# Designing a minibinder for a Burkholderiales aldehyde-activating protein

The target is an aldehyde-activating protein from Burkholderiales.

Target sequence: MSTPHSLKKNSGQGAAPKAADAASVRLVAPIHMRTSTATCWKCHALTQVHAVVAADVVDLGESGESRTYVHGISNPPAELTDALLLLAPNLRVDQPGNDGVSRLTNHCPHCGALQSDLYLFSEPGGPFFGRPPEGHLGAVILEHDIQVDDASYST

Starting binder: MRKMTRKEAKKLRKGMTKEEVLKLYKKLALKNGNYDLAKALDKRLKRYQAGEITDEDVDKILRNVAKDVEVP

The predicted pose of the binder on its target:
């Protein structure tokens, strides 16, 4: 059964061509990939985990917080995933939630278990809790802005 | 009830304690059907009540999840 009422696909008539339906989030360059460590919840191995860092996030025509982690990226464009997966093969695009939406996700390289964004980004003591530290943003993976369908980020 | 905008949520949070906002966000996550987030917020609420995480930690948590509970 699909998500009830197709609530995520509001292709309502009269929307400006694609821009309004994109309801898209613009990640402002430079785009970094930061790498940290976490203990896998399943096999308890120390593992590398990775996060996207944007210089800013523009959503609904408003700027978000500058220098922020961006996670839960829905249907990530190939340009982004190609750059990330080249450097971090344990990242995947799969369906971590129960809504059928593909998202960029961290998996343990030892046992394959999904490492949830709720732990990685919103648990105190987690590897990506708070703001990305200045001067330690990791590799620049894109030098230009990109659009994604949706994402989670700090406000 | 309709989902709140960022500005509306910020205004509502003024005058609430950190504990009250965590409880509110847990309730909103449940209403939105985001049961994983609600469970995580409940755990963080309990850690806060136990003195295990700071007010600053809670501020970071709330900023991180605000969009997920507020945006339609």
């Amino acid at each position: 059964m699909s998500t009830p009422h197709s609530l995520k696909k509001n292709s309502g008539q009269g929307a400006a061509p694609k821009a309004a339906d994109a309801a898209s989030v613009r990640l402002v360059a430079p785009i970094h990939m930061r790498t940290s460590t976490a203990t896998c919840w399943k096999c308890h191995a120390l593992t590398q985990v990775h996060a996207v860092v944007a210089a800013d996030v523009v959503d609904l025509g408003e700027s978000g917080e500058s220098r922020t982690y961006v996670h839960g990226i829905s249907n990530p464009p190939a340009e982004l995933t190609d750059a990330l997966l080249l450097l971090a093969p344990n990242l995947r695009v799969d369906q971590p939630g129960n809504d059928g939406v593909s998202r960029l996700t961290n998996h343990c390289p030892h046992c394959g278990a999904l490492q949830s964004d709720l732990y990685l980004f919103s648990e105190p003591g987690g590897p990506f809790f708070g703001r990305p530290p200045e001067g330690h943003l990791g590799a620049v993976i894109l030098e230009h802005d990109i659009q994604v369908d949706d994402a989670s980020y700090s406000t | 009830m309709r989902k709140m905008t960022r500005k509306e949520a910020k205004k509502l949070r003024k005058g609430m304690t950190k504990e009250e906002v965590l409880k509110l966000y847990k309730k909103l996550a449940l209403k939105n059907g985001n049961y994983d987030l609600a469970k995580a917020l409940d755990k963080r609420l309990k850690r806060y009540q136990a003195g295990e995480i700071t007010d600053e930690d809670v501020d970071k948590i709330l900023r991180n999840v605000a969009k997920d509970v507020e945006v339609p």

All structures and outcomes below are computed predictions, not laboratory measurements.

## 1. R6N/D59E

What happens with R6N in the binder's first helix and D59E in its fourth?

Result: The variant ranks better and becomes the parent. Binder R6 lay against target T155, whereas N6 only grazes target D59 and Y153. Binder position 59 makes no lasting contact with either acid. Contacts also shift along helix 4, and neither mutation can be credited alone.

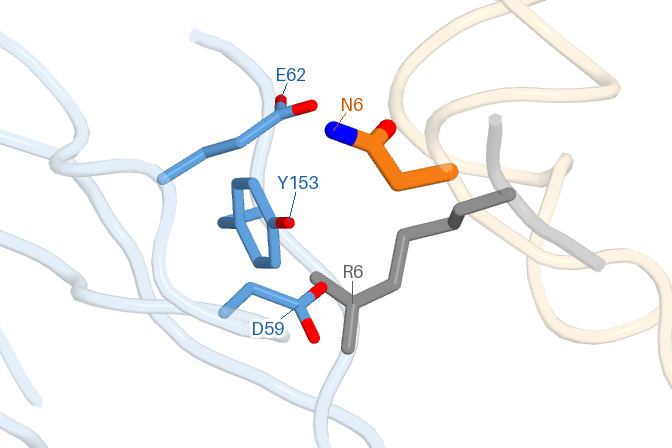
R6N near target D59, E62 and Y153, with the old binder overlaid on the new pose: old side chain gray, new one orange, target residues blue. Here and below, any dashes link polar atoms that lie close in one sampled model; the text follows the consensus of the predictions, so the two can differ.

## 2. M16H

Does M16H, in a binder loop, make a difference?

Result: The modelled interface improves, and H16 is carried forward. Neither methionine nor histidine steadily touches the target, so the contacts leave the gain unexplained.

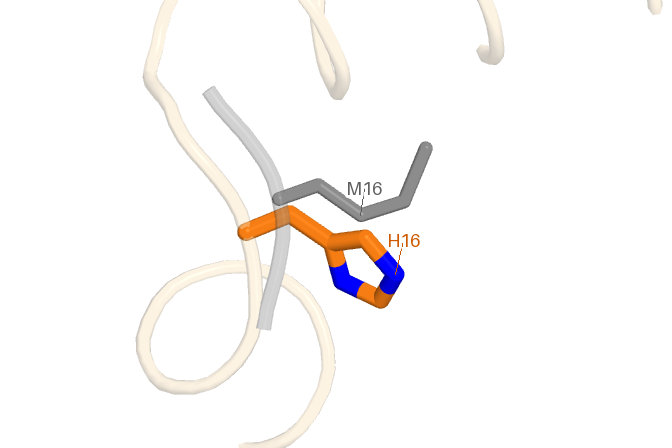
M16H, with no target residue close enough to draw.

## 3. L37Q

How does glutamine fare in place of leucine in helix 3?

Result: L37Q ranks far worse and is dropped. Binder L37 only brushed target L118, yet the variant cannot be placed on the target with confidence. A polar amide may disturb a hydrophobic spot or the binder's own helix packing.

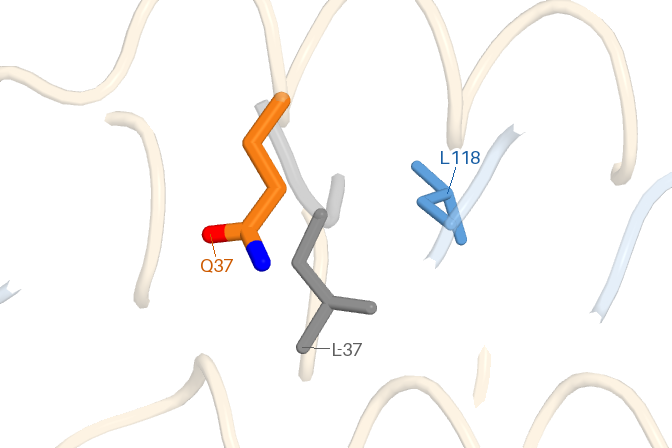
L37Q beside target L118.

## 4. K14N/N64S

What follows from pairing K14N in helix 1 with N64S in helix 4?

Result: This is a much poorer predicted binder, so the parent stays. Binder position 14 has no steady target contact before or after. Binder N64 hydrogen-bonded to target H71 and the F121 backbone while resting against F121, S122 and S154. The shorter serine bonds to S122 and, through its backbone, to H71, but loses that packing. This may be the cost, although K14N could contribute.

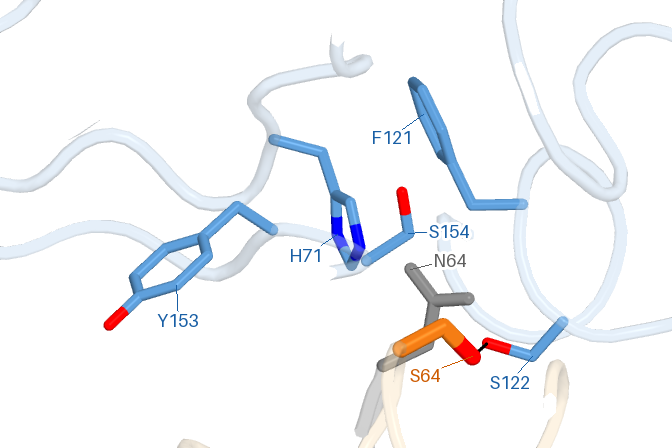
N64S among target H71, F121, S122, Y153 and S154.

## 5. R47V

What does valine do at position 47 in helix 3?

Result: R47V is computed to be highly unfavorable and is discarded. Binder R47 formed a salt bridge with target E123, which a short, uncharged valine cannot supply. The variant has no reliable binding pose.

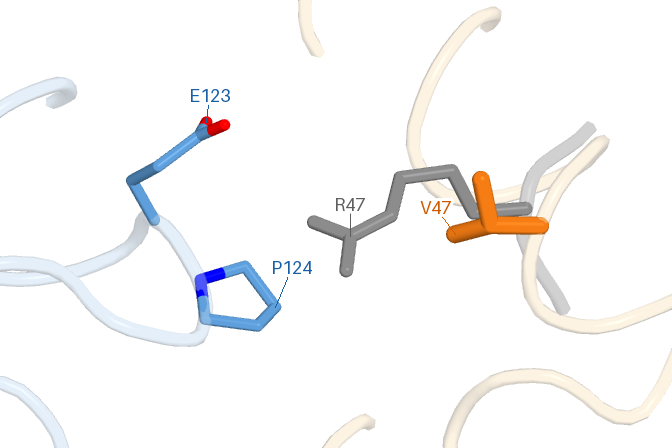
R47V near target E123 and P124.

## 6. I61L

How does I61L, an exchange of isomers in helix 4, turn out?

Result: The modelled interface deteriorates sharply, and isoleucine stays. Binder I61 sat against target P124 and F129, while the leucine variant finds no convincing placement. The two are similarly hydrophobic but branch at different carbons, so shape probably matters here.

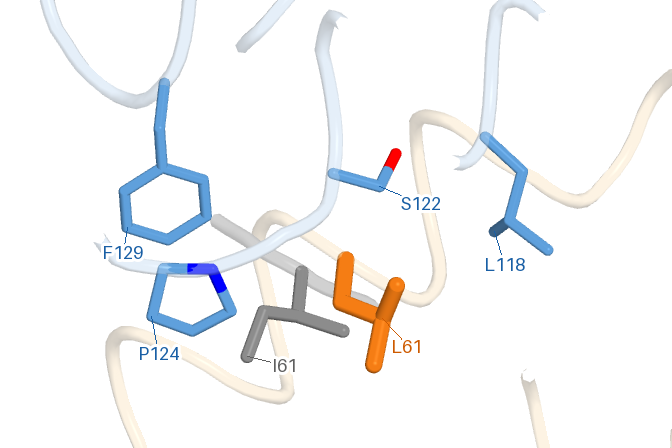
I61L with target L118, S122, P124 and F129.

## 7. R47E

What if R47E reverses a charge in helix 3?

Result: The variant is predicted to bind far more weakly and is set aside. Its position on the target is uncertain. Glutamate removes the positive partner of target E123 and would be expected to repel that acid.

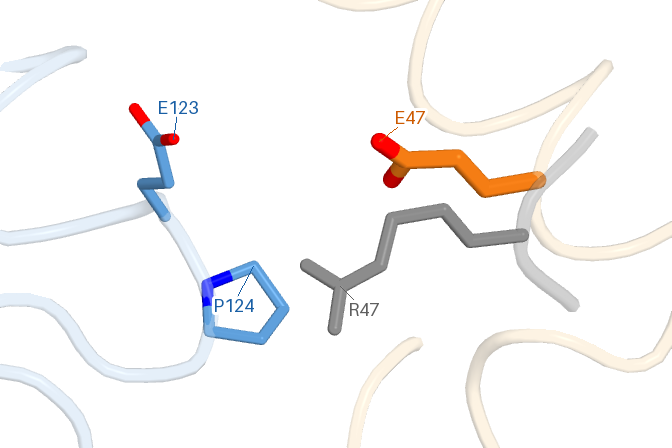
R47E near target E123 and P124.

## 8. R47S/D57N

How do R47S in helix 3 and D57N in helix 4 perform together?

Result: They rank far worse, and neither is kept. In the parent, binder R47 pairs with target E123 and binder D57 lies against target P124 and F129. The variant has no dependable pose. Losing arginine could be enough, given the earlier mutations there, so the effect of D57N is unknown.

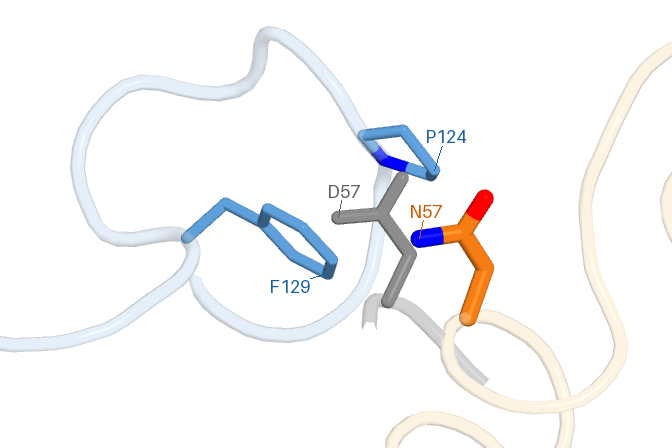
D57N beside target P124 and F129.

## 9. R47H

Can histidine stand in for arginine at binder position 47?

Result: R47H is a far poorer predicted binder, leaving the parent in place. Again the complex is poorly defined. Histidine is shorter and mostly uncharged at neutral pH, which probably makes it a poor partner for target E123.

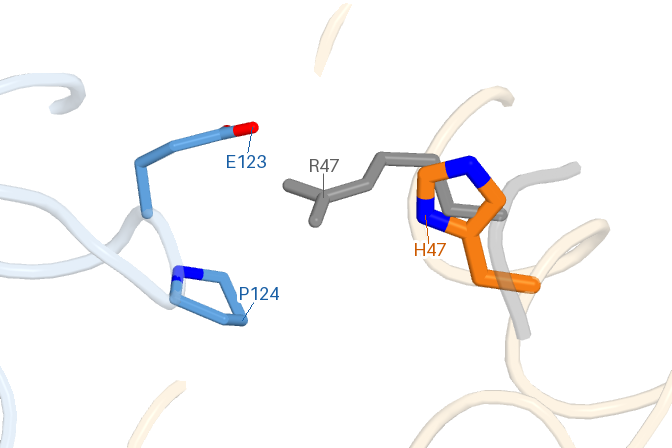
R47H near target E123 and P124.

## 10. N6F/R47Y

What comes of two aromatics, N6F in helix 1 and R47Y in helix 3?

Result: The pair is computed to be strongly unfavorable and is dropped. No trustworthy pose emerges. In the current parent, binder N6 hydrogen-bonds to target Y153, which a phenylalanine side chain cannot replicate. Tyrosine also lacks the charge that paired with target E123. Either loss could matter, though the second fits the pattern at position 47.

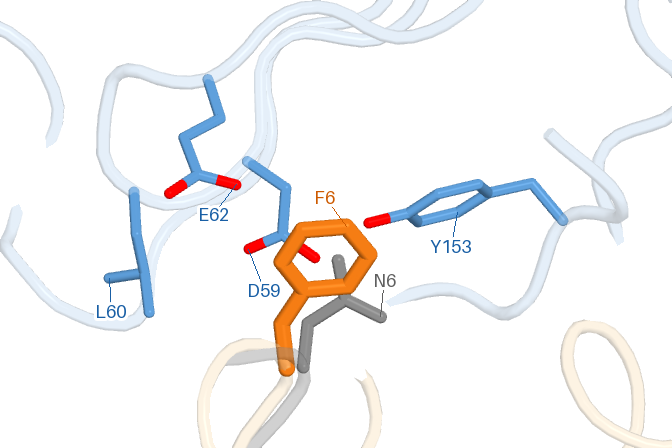
N6F near target D59, L60, E62 and Y153, with the variant overlaid on the parent's pose.

## 11. R44I

What is the effect of R44I in helix 3?

Result: R44I ranks far worse, so arginine remains. Binder R44 hydrogen-bonded to the backbone of target L118 and S122, and both packed against E123 and formed a salt bridge with it. An isoleucine side chain offers neither charge nor hydrogen bonds, which likely explains why the variant cannot be confidently positioned.

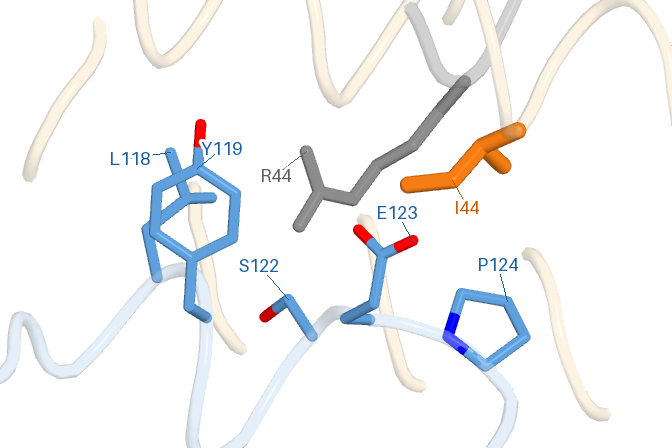
R44I with target L118, Y119, S122, E123 and P124.

## 12. R63Y

How does tyrosine compare with arginine at position 63 in helix 4?

Result: R63Y ranks about the same and is not adopted. Binder R63 rested on target S154 and T155 and hydrogen-bonded to the T155 backbone. Tyrosine keeps that packing, extends it to Y153, and bonds to target E65 instead. The exchange seems even, suggesting that positive charge is dispensable here.

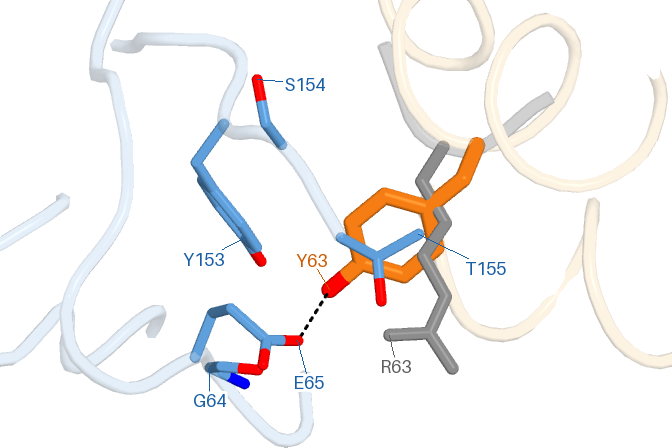
R63Y among target G64, E65, Y153, S154 and T155.

## 13. K60I

What does K60I do in helix 4?

Result: The variant is predicted to bind more tightly and becomes the parent. Binder I60 lies against target F129 and G130, just as lysine did. An aromatic ring and a glycine offer no counter-charge, so a fully nonpolar side chain plausibly suits them better. Elsewhere, binder N6 gains hydrogen bonds with target E62 and the S63 backbone, and binder K3 no longer sits near the like-charged target R103. Binder K10 loses its salt bridge to target E62.

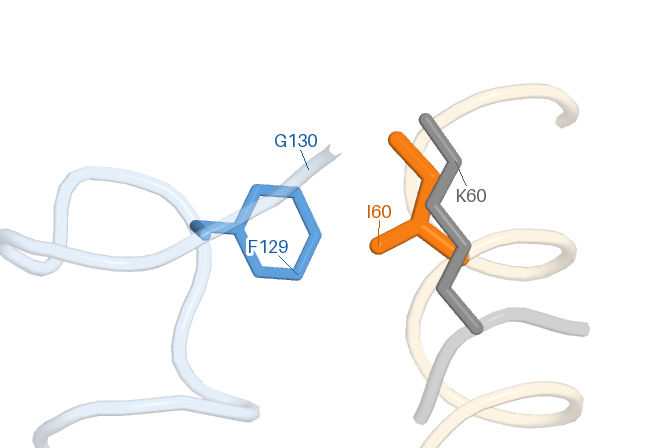
K60I beside target F129 and G130.

## 14. K3S/T5Y

How do K3S and T5Y, in the binder's N-terminal loop, work out?

Result: The modelled interface deteriorates greatly, and both are rejected. Binder K3 packed against target D150 and formed a salt bridge with it, while binder T5 skimmed target E62. Neither replacement holds a steady contact. The binder shifts, and its N6 loses contact with target E62 and S63. The missing salt bridge and the bulky tyrosine are both possible causes.

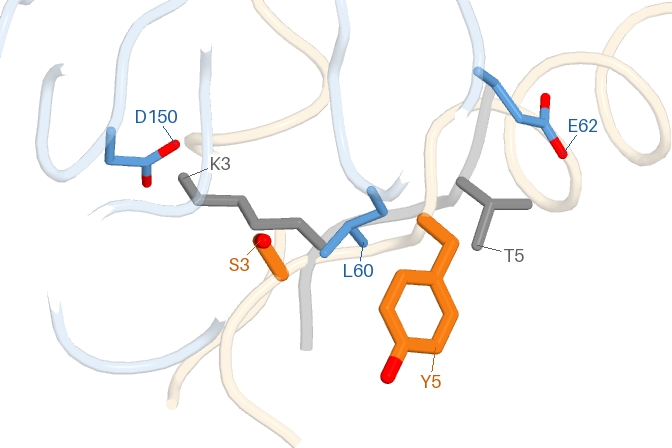
K3S/T5Y near target L60, E62 and D150.

## 15. L37F/R44K

What happens when helix 3 takes both L37F and R44K?

Result: Predicted binding is essentially unchanged, and the parent is retained. Binder F37 packs against target L118, which leucine scarcely reached. Binder K44 preserves the salt bridge to target E123 and the bond to the S122 backbone, but loses the bond to L118. Its retained charge may explain why lysine is tolerated where isoleucine was not, though F37 could be offsetting a cost.

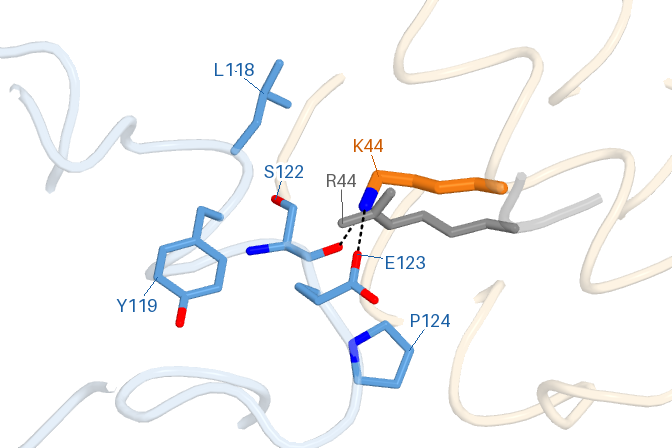
R44K with target L118, Y119, S122, E123 and P124.

## 16. R13H

Does R13H in helix 1 alter the ranking?

Result: The variant ranks about level with the parent and is not carried forward. Binder R13 hydrogen-bonded to the side chain and backbone of target T155, whereas histidine makes no lasting contact. Binder N6 also lets go of target E62 and S63. New contacts, including a bond from binder N64 to target H71, may compensate.

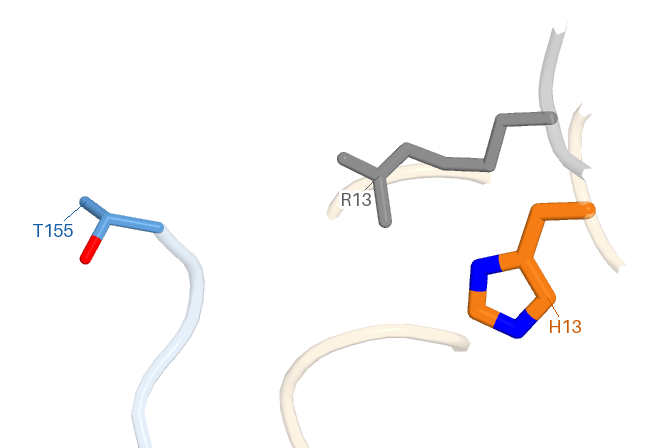
R13H near target T155.

## 17. R13Y

And how does R13Y fare at the same position?

Result: R13Y ranks worse, so the parent stands. The bonds to target T155 disappear, as do binder N6's contacts with target E62 and S63, while a few contacts form elsewhere. Histidine suffered these same losses without ranking lower, so they alone do not explain the decline.

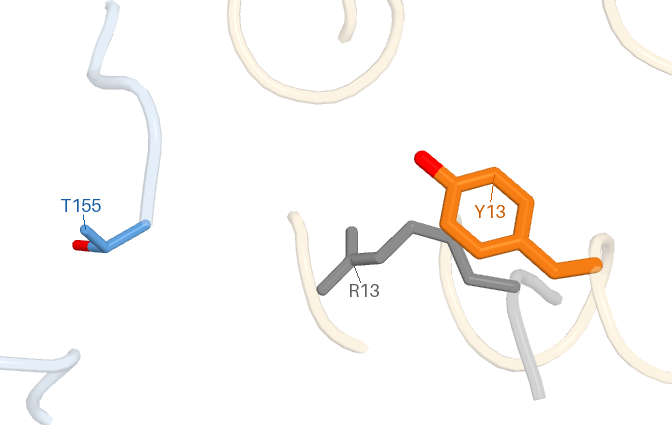
R13Y near target T155.

## The final design

The best design is variant 13, carrying R6N/M16H/D59E/K60I. It ranks far better than the starting binder, and its interface is predicted with confidence.

Final sequence: MRKMTNKEAKKLRKGHTKEEVLKLYKKLALKNGNYDLAKALDKRLKRYQAGEITDEDVEIILRNVAKDVEVP

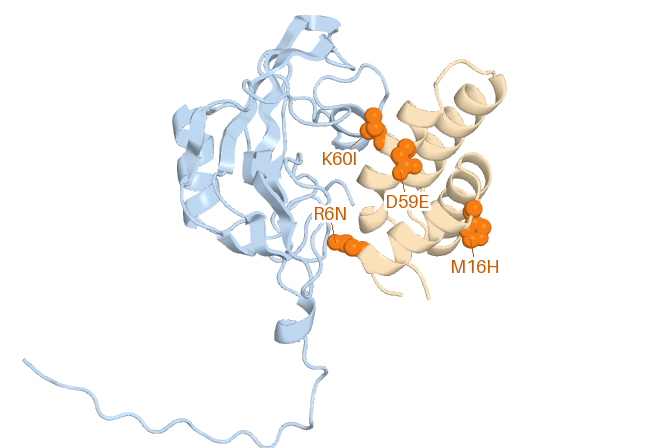
The final complex, with the target pale blue, the binder pale orange and the side chains that differ from the start as orange spheres.

## What this target wants from a binder

The predictions favor two long, positive side chains facing target E123. At binder position 47, keep arginine: every replacement tried, alone or paired, ranks far worse. Position 44 also bonds to the target backbone and accepts lysine, at least alongside L37F, but not isoleucine.

Against target P124, F129 and G130, the predictions favor well-fitted hydrophobic packing. Use isoleucine at binder positions 60 and 61, where even leucine at 61 is computed to be costly. Binder I53 and D57 complete this patch. Near target L118, keep binder position 37 hydrophobic and avoid glutamine.

The modelled contacts with the target's C-terminal tail and nearby loops are largely polar. Binder K3 pairs with target D150, binder K67 with target D59, and binder N6 bonds to target E62, S63 and Y153. The predictions support keeping K3, N6 and N64 in the binder, though the evidence comes from paired mutations. There is more freedom near target T155, where binder position 63 tolerates tyrosine and position 13 tolerates histidine, although tyrosine at 13 is predicted to weaken binding.